# Designing a nanobody against ParE

The target is the plasmid stabilization system protein ParE from Flavobacteriaceae.

Target sequence: MAGKQEKLVVEWTKTAEIQFFHILNYWTERNKSTRYAENLTELVWERTEFIAENPYASIEIVLQDVRKATLGHFSIFYRIGESKILIMAFWDNRQDPEKLYSILKNDNFR

Starting nanobody, numbered sequentially along the chain: QVQLQESGGGLVQAGGSLRLSCAASGNTDSVNFMGWYRQAPGKEREFVAAINLDGESIYADSVKGRFTISRDNAKNTVYLQMNSLKPEDTAVYYCASPSGRYWGQGTQVTVSS

Computed backbone of the complex, before any changes:
């Protein structure tokens, strides 16, 4: 499984994209500059490409076949599908972990 | 797969306006958050603006107040209204997802003084 050549397509749930956008917007407004958001977006792009190329490299957490990859103070939670990686959450590790568990337990997976 | 197609570029005098469009087609369920980037010859790609499905937007400081990003969710299309254009805005403009996963081919914007 690991090392198979064709990259999986990266897809984001609506929840995960909203989480990511809110983090970008929060820091852009606080800093009056998009520099942090631009840098973070590039890092996220690189990390999600790595995940697509190495989907089983990250540690599987207890919940529902969800895996966690870290990126600085953030965690990327994802599932592996037949032809895709589904990003379930983009999470600031300093936020309420109960809220994270609620998001990850939600069965509105599309 | 998602296809992104830009249109609306061209040549314009400084102080003028252009409106760029980006239509998304294919499996658009994976395209929620969209944005515009630009690249001038010999320079790195630069973020311009982004908008999510809820209509929240982010702008680079260099375009804030002059450019407006908007979207029509029924058409899966994002627009960039560019006013008060400057020669420094000359670049190829790309429509893209924030993750960089999907890119259009780009549309040239040239602002002459």
């Amino acid at each position: 499984m690991a090392g198979k050549q064709e990259k999986l397509v990266v897809e984001w749930t609506k929840t995960a994209e909203i989480q990511f956008f809110h983090i970008l917007n929060y820091w852009t407004e606080r800093n009056k500059s998009t520099r942090y958001a631009e840098n973070l977006t590039e890092l996220v792009w690189e990390r999600t490409e790595f995940i697509a190329e190495n989907p089983y490299a990250s540690i599987e957490i207890v919940l529902q076949d969800v895996r966690k990859a870290t990126l600085g103070h953030f965690s990327i939670f994802y599932r592996i599908g037949e032809s895709k990686i589904l990003i379930m959450a983009f999470w600031d590790n300093r936020q309420d972990p109960e809220k994270l568990y609620s998001i990850l337990k939600n069965d509105n997976f599309r | 797969q998602v296809q992104l197609q830009e249109s609306g570029g061209g040549l314009v005098q400084a102080g003028g306006s252009l409106r760029l469009s980006c239509a998304a087609s294919g499996n658009t369920d994976s395209v929620n958050f969209m944005g515009w980037y630009r690249q001038a010859p010999g320079k790195e790609r630069e973020f311009v603006a982004a908008i999510n499905l809820d209509g929240e937007s982010i702008y680079a400081d260099s375009v804030k107040g002059r450019f407006t990003i908007s979207r029509d969710n029924a058409k899966n299309t994002v627009y960039l209204q560019m006013n008060s254009l400057k020669p420094e805005d000359t670049a190829v403009y790309y429509c893209a997802s924030p993750s960089g996963r999907y890119w259009g081919q780009g549309t040239q914007v040239t602002v002459s003084s």

All structures and changes in binding described here are computational predictions rather than measurements.

## CDR1, CDR2 and the helix around target Phe21

The first variant changes binder Ser30 to Gly and Ala50 to Met, and predicted affinity is preserved. In CDR1, Gly30 gives up the serine's packing against target Glu11. In CDR2, Met50 reaches target Phe21 and Thr41, where alanine only grazes Phe21. Elsewhere, a salt bridge forms between binder Asp54 and target Lys14, while other packing comes and goes. Gains and losses may cancel, and neither change is kept.

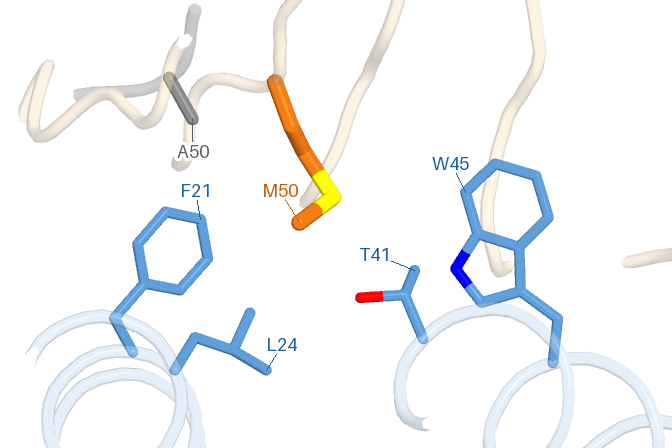
Binder Ala50 to Met, with the old side chain in gray, the new one in orange, and target Phe21, Leu24, Thr41 and Trp45 in blue. Each close-up shows one of several predicted models, with close polar atoms joined by dashes; the text follows the consensus of the predictions, so the two can differ.

With the starting design still the baseline, Ile51 to Phe sharply lowers predicted affinity. Ile51 only brushes target Phe21, yet the variant cannot be placed reliably on the target. So slight a contact does not explain the loss; the ring may instead disturb the nanobody's own packing beneath CDR2. Ile51 stays.

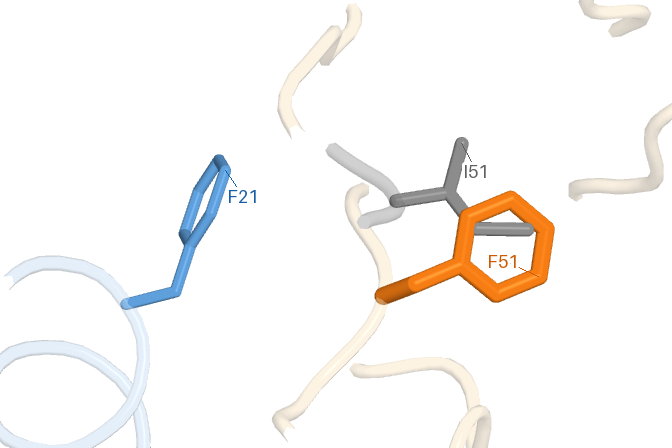
Binder Ile51 to Phe, beside target Phe21.

Changing Pro98 to Tyr, Ser99 to Met and Arg101 to Met greatly reduces modelled affinity. Of these CDR3 residues, only Arg101 starts with firm contacts: a salt bridge to target Glu49 and a hydrogen bond to the backbone of target Leu8. The variant has no dependable binding geometry, so the loss cannot be traced to any one change, and all are dropped.

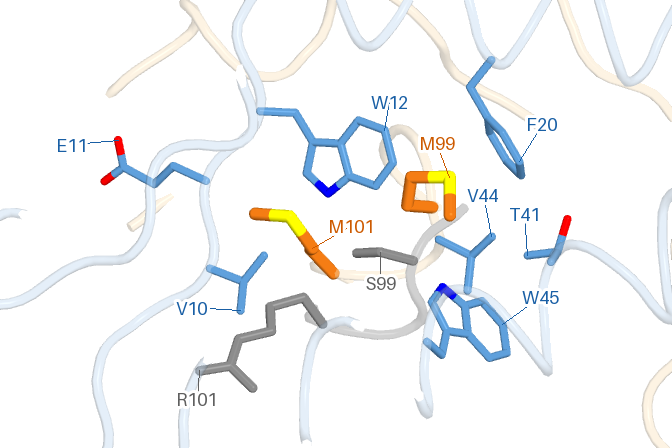
Binder Ser99 to Met and Arg101 to Met, with target residues including Val10, Trp12, Phe20 and Trp45.

Where Asn32 is changed to Gly, predicted affinity climbs. Asn32 rests against target Glu17, whereas glycine hardly reaches it, so no added contact explains the gain. Removing the side chain may relieve crowding beside the glutamate, which is also the hydrogen-bond partner of binder Phe33's backbone. This variant becomes the best design so far.

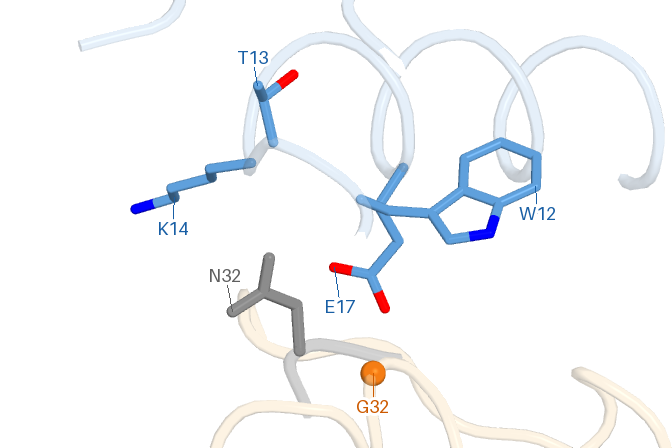
Binder Asn32 to Gly, near target Trp12, Thr13, Lys14 and Glu17.

## The loops facing target Trp12, Glu17 and Trp45

Against the best design so far, Asp54 to Leu with Pro98 to Ser raises computed affinity. Asp54 scarcely meets target Ile18, while leucine settles against it, pairing two nonpolar side chains. Ser98 contacts target Trp12 and hydrogen-bonds to it through the binder backbone, where proline only skims target Thr41.

Other binder residues gain too: the Leu53 backbone bonds to target Glu17, Ala96 meets target Trp45, and Arg101 adds a salt bridge to target Glu42. Either change could be responsible, and both are carried forward.

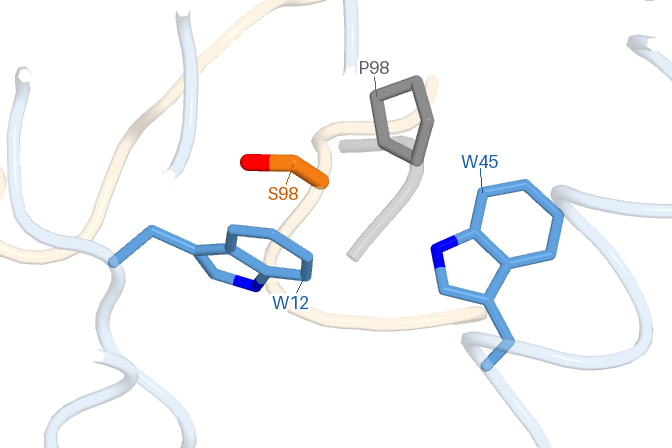
Binder Pro98 to Ser near target Trp12 and Trp45, with the old binder laid onto the new pose.

The Arg101 to Lys change is neutral for predicted affinity. Lysine keeps the salt bridge to target Glu42 and the contact with target Trp45, but lacks arginine's bridge to target Glu49. That bridge therefore looks dispensable here. With no advantage to lysine, Arg101 remains.

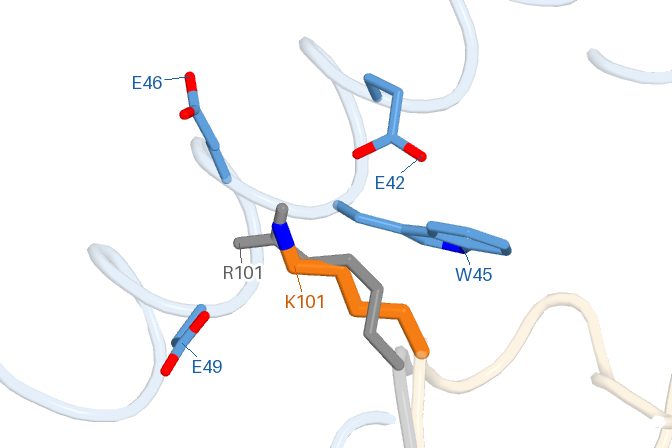
Binder Arg101 to Lys, with target Glu42, Trp45, Glu46 and Glu49.

Where Gly32 to Ala and Ser57 to Lys are made together, expected affinity holds steady. Ala32 restores packing against target Glu17, while binder Leu53 loses its hold on that residue. Lys57, like serine, stays at the fringe of target Phe21 and Asn25. A methyl group seems tolerable at position 32, but neither change is adopted.

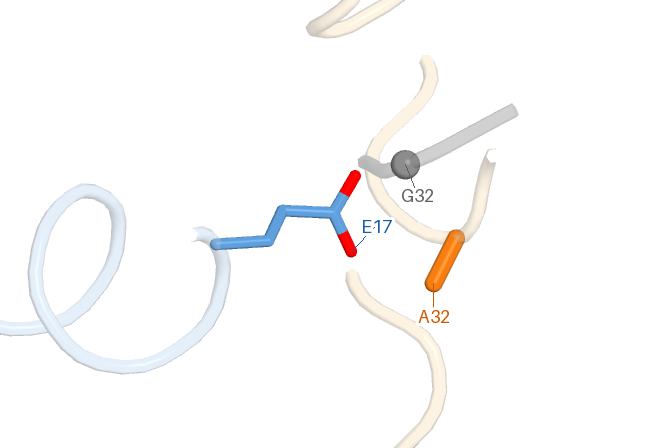
Binder Gly32 to Ala, beside target Glu17.

Relative to the best design so far, Phe33 to Asn, Ser57 to Thr and Ser98 to Thr together raise predicted affinity. Phe33 spreads across target Glu17, Phe20, Phe21 and Leu24. Asn33 covers only Glu17 and Phe21, but hydrogen-bonds to both the side chain and the backbone of that glutamate, a role well suited to an amide.

Thr57 remains peripheral, and Thr98 loses the serine's bond to target Trp12. Binder Ser99 now lies against that tryptophan, and binder Asn27 bonds to target Glu11. The Asn33 bonds are a plausible source of the gain, though the variant does not isolate them. All three changes are kept.

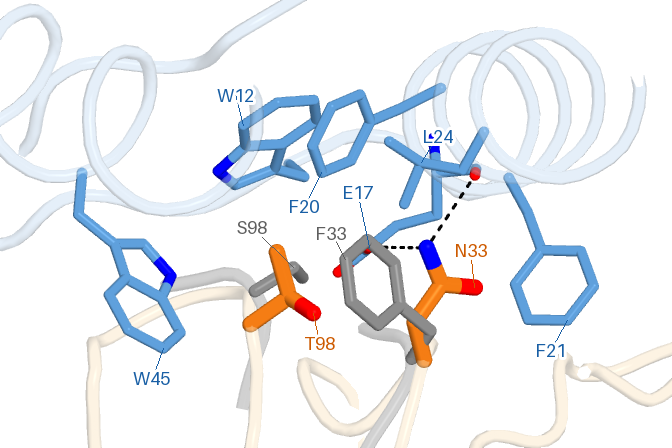
Binder Phe33 to Asn and Ser98 to Thr, with target Trp12, Glu17, Phe20, Phe21, Leu24 and Trp45.

## The helical face from target Glu17 to Thr28

Changing Asn33 to Gly and Leu54 to Ile reduces modelled affinity. Gly33 offers only a backbone hydrogen bond to target Glu17, losing the amide's bonds and the contact with target Phe21. Ile54 still meets target Ile18. The contacts point toward position 33, although the different branching at 54 may also matter. Both changes are discarded.

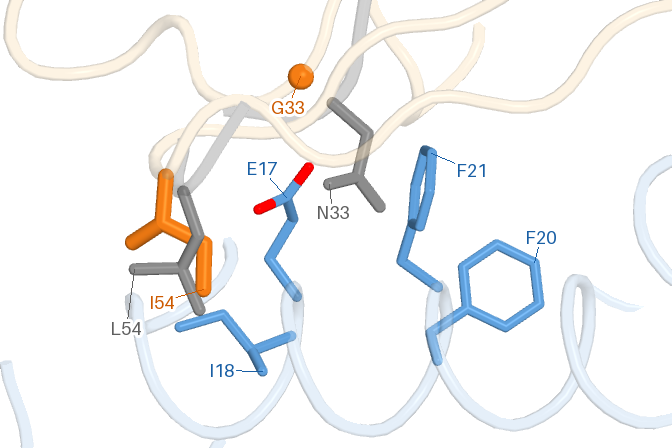
Binder Asn33 to Gly and Leu54 to Ile, with target Glu17, Ile18, Phe20 and Phe21.

Where Ile58 is changed to Val, predicted affinity falls steeply. Ile58 nestles among target Phe21, Leu24 and Asn25, whereas valine leaves them and contacts target Thr28. Valine is just one carbon smaller, which suggests that this patch demands a close fit as well as nonpolar character. Ile58 is retained.

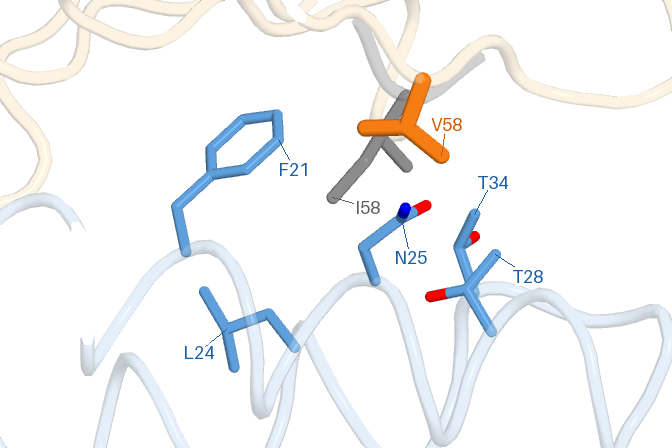
Binder Ile58 to Val, with target Phe21, Leu24, Asn25, Thr28 and Thr34.

Compared with the best design so far, Asn52 to Tyr greatly lowers computed affinity. Asn52 sits against target Phe21, and with tyrosine no convincing complex emerges. An aromatic neighbor does not guarantee room for another ring, and crowding is one possible cause. The change is dropped.

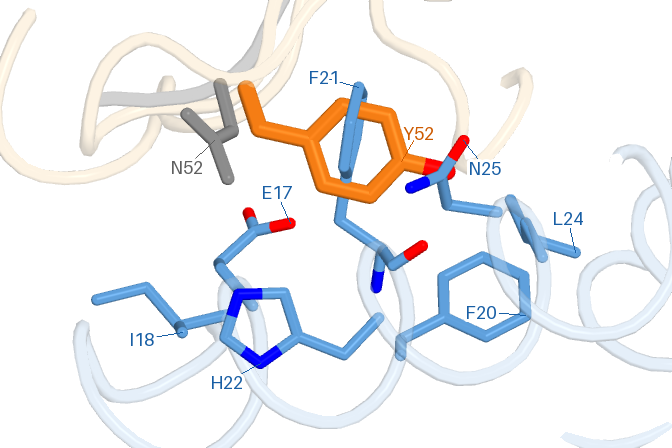
Binder Asn52 to Tyr, laid onto the earlier design's pose, near target residues including Ile18, Phe21 and His22.

The Leu54 to Phe change reduces predicted affinity. Both side chains contact target Ile18, but binder Asn27 loses its bond to target Glu11 and binder Arg101 parts from target Trp45. The larger, flatter ring may shift how the whole nanobody sits. Leu54 stays.

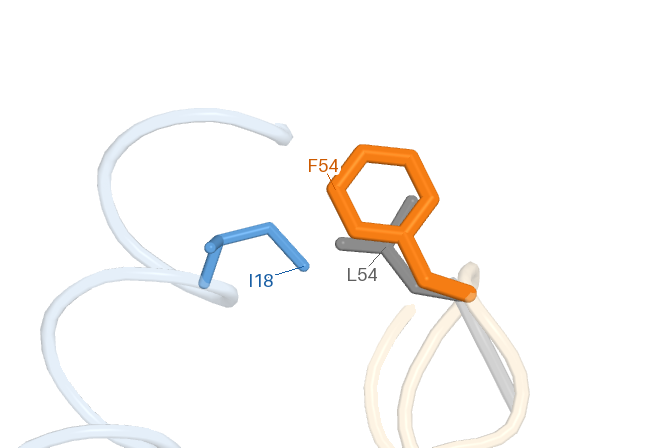
Binder Leu54 to Phe, beside target Ile18.

Where Asn33 to Leu, Leu54 to Glu and Arg101 to Asn are combined, expected affinity drops. Leu33 adds contact with target Phe20, but can bond to target Glu17 only through its backbone. Glu54 makes only glancing contact with target Ile18 and forms no salt bridge to nearby target Lys14. Asn101 trades target Trp45 for Val10, and holds target Glu49 by a hydrogen bond instead of a salt bridge. Any of these could contribute, and none is kept.

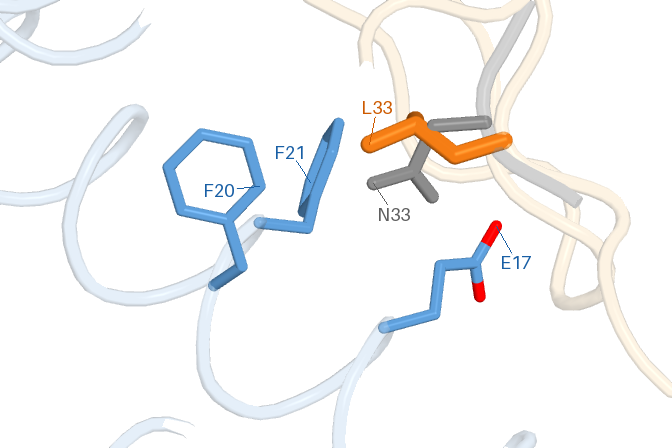
Binder Asn33 to Leu, with target Glu17, Phe20 and Phe21.

## The target strand from Val9 to Trp12

With the best design so far as the baseline, Asn27 to Arg, Ile58 to Tyr and Ser99 to Phe sharply lower predicted affinity. Beforehand, Asn27 bonds to target Glu11, Ile58 fills the patch by target Leu24, and Ser99 touches target Trp12. Every replacement is bulkier, so crowding is plausible, but the variant's placement is too uncertain to show where. It is set aside.

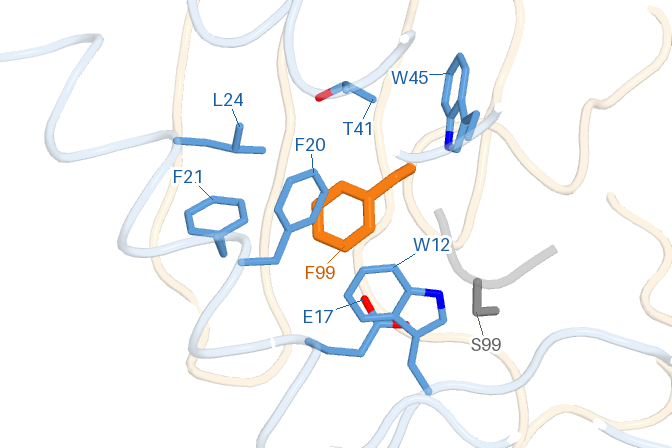
Binder Ser99 to Phe, laid onto the earlier design's pose, near target residues including Trp12, Phe20 and Trp45.

The Arg101 to Ser change is neutral for modelled affinity. Serine gives up the contact with target Trp45 and the salt bridge to target Glu49, and instead bonds to the backbone of target Val10. The new bond may compensate, or the bridge may be worth little, as is common for charges exposed to water. Arg101 stays, although its charge appears optional.

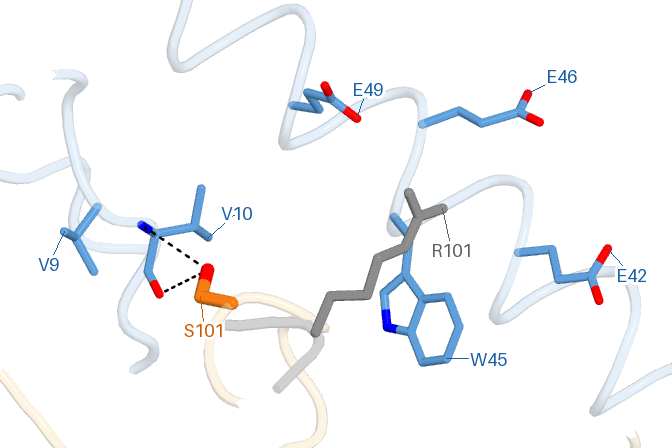
Binder Arg101 to Ser, with target Val9, Val10, Glu42, Trp45, Glu46 and Glu49.

## CDR2 and the base of CDR1

Where Asn52 is changed to Asp, predicted affinity plunges. Asparagine lies against target Phe21, while the aspartate variant finds no well-defined position on the target. The two are nearly the same size, so bulk cannot be the cause here. A negative charge against the aromatic ring may be costly, or the loop may need the amide. Asn52 is retained.

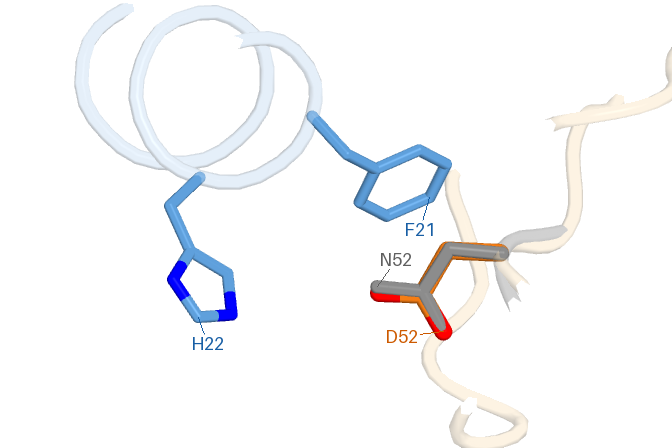
Binder Asn52 to Asp, laid onto the earlier design's pose, near target Phe21 and His22.

Against the best design so far, Met34 to Ile raises computed affinity. Neither residue makes lasting contact with the target, and the bond from binder Asn27 to target Glu11 disappears, so the contacts do not explain the gain. This position usually points into a nanobody's core, where isoleucine might steady the loop carrying Asn33. The change is carried forward.

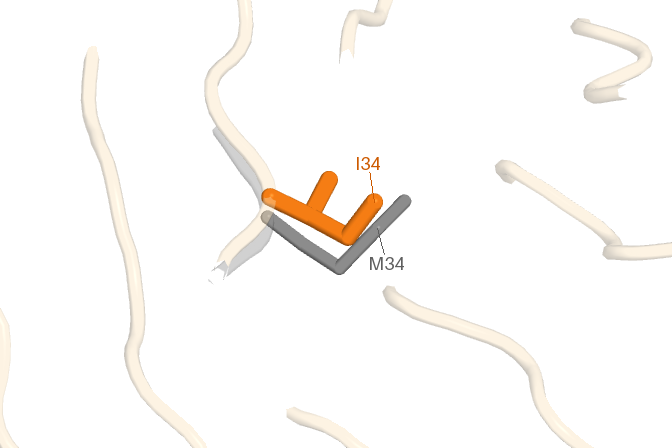
Binder Met34 to Ile, with no target residue close enough to be drawn.

Changing Ile51 to Tyr, Asn52 to Arg and Leu53 to Phe greatly reduces predicted affinity. Before the changes, Asn52 contacts target Phe21 and Leu53 contacts target Lys14; afterward, no trustworthy arrangement is found. This agrees with the earlier sensitivity of positions 51 and 52, without singling out either. The variant is dropped.

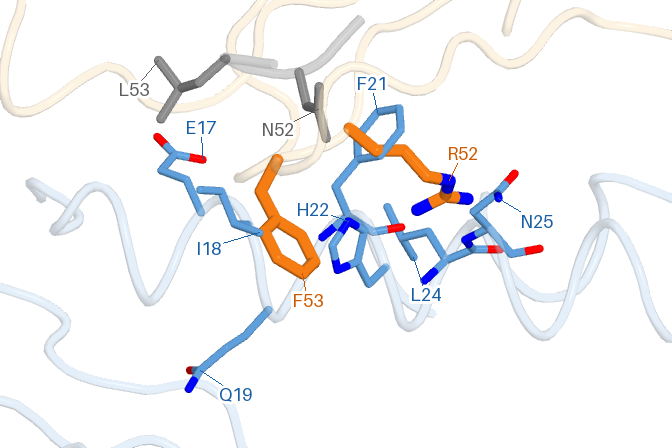
Binder Asn52 to Arg and Leu53 to Phe, laid onto the earlier design's pose, near target residues including Glu17, Ile18, Phe21 and His22.

Where Leu53 is changed to Ile, expected affinity declines. Isoleucine keeps leucine's contact with target Lys14 and adds one with target Ile18, so lost contact is not the explanation. Branching next to the backbone may suit this turn less well. Leu53 stays.

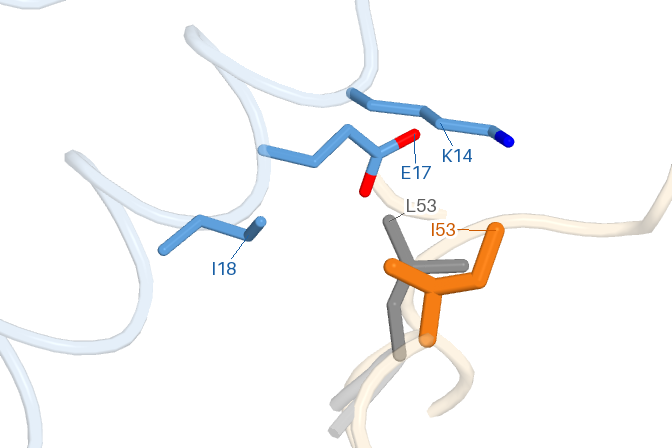
Binder Leu53 to Ile, with target Lys14, Glu17 and Ile18.

## The whole interface

The best design overall carries Asn32 to Gly, Phe33 to Asn, Met34 to Ile, Asp54 to Leu, Ser57 to Thr and Pro98 to Thr, the last by way of serine. It is predicted to bind far better than the starting nanobody, and its interface is modelled with confidence.

Final sequence: QVQLQESGGGLVQAGGSLRLSCAASGNTDSVGNIGWYRQAPGKEREFVAAINLLGETIYADSVKGRFTISRDNAKNTVYLQMNSLKPEDTAVYYCASTSGRYWGQGTQVTVSS

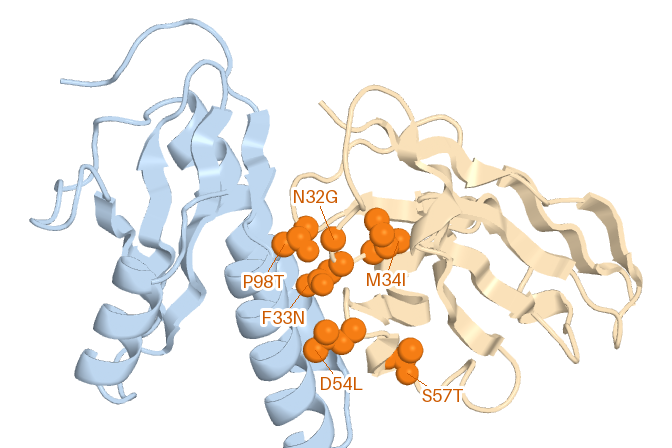
The final complex, with the target in pale blue, the binder in pale orange and the side chains that differ from the start as orange spheres.

The predictions favor a binder closely fitted to the ParE helix bearing Glu17 and Phe21. In CDR1, they favor a small residue at 32, a side chain such as Asn at 33 that can hydrogen-bond to target Glu17, and Ile at 34 behind the interface. In CDR2, they favor compact, neutral Asn52 against target Phe21, Leu53 against target Lys14, Leu54 against target Ile18, and Ile58 among target Phe21, Leu24 and Asn25.

A second patch centers on target Trp45, which in the final model touches binder Tyr37, Ala96, Arg101 and Trp103 and hydrogen-bonds to the backbones of binder Ser97 and Thr98. Thr98 now also contacts target Trp12 and Phe20 and bonds to target Glu17, so a small polar residue there links the two patches. Binder position 101 is forgiving, with Lys and Ser each predicted to do about as well as Arg.

The predictions disfavor aromatic rings at binder positions 51, 52 and 54, a negative charge at 52, and even the conservative changes Leu53 to Ile and Ile58 to Val. Along this helix, the exact shape of a side chain appears to matter as much as its chemical class.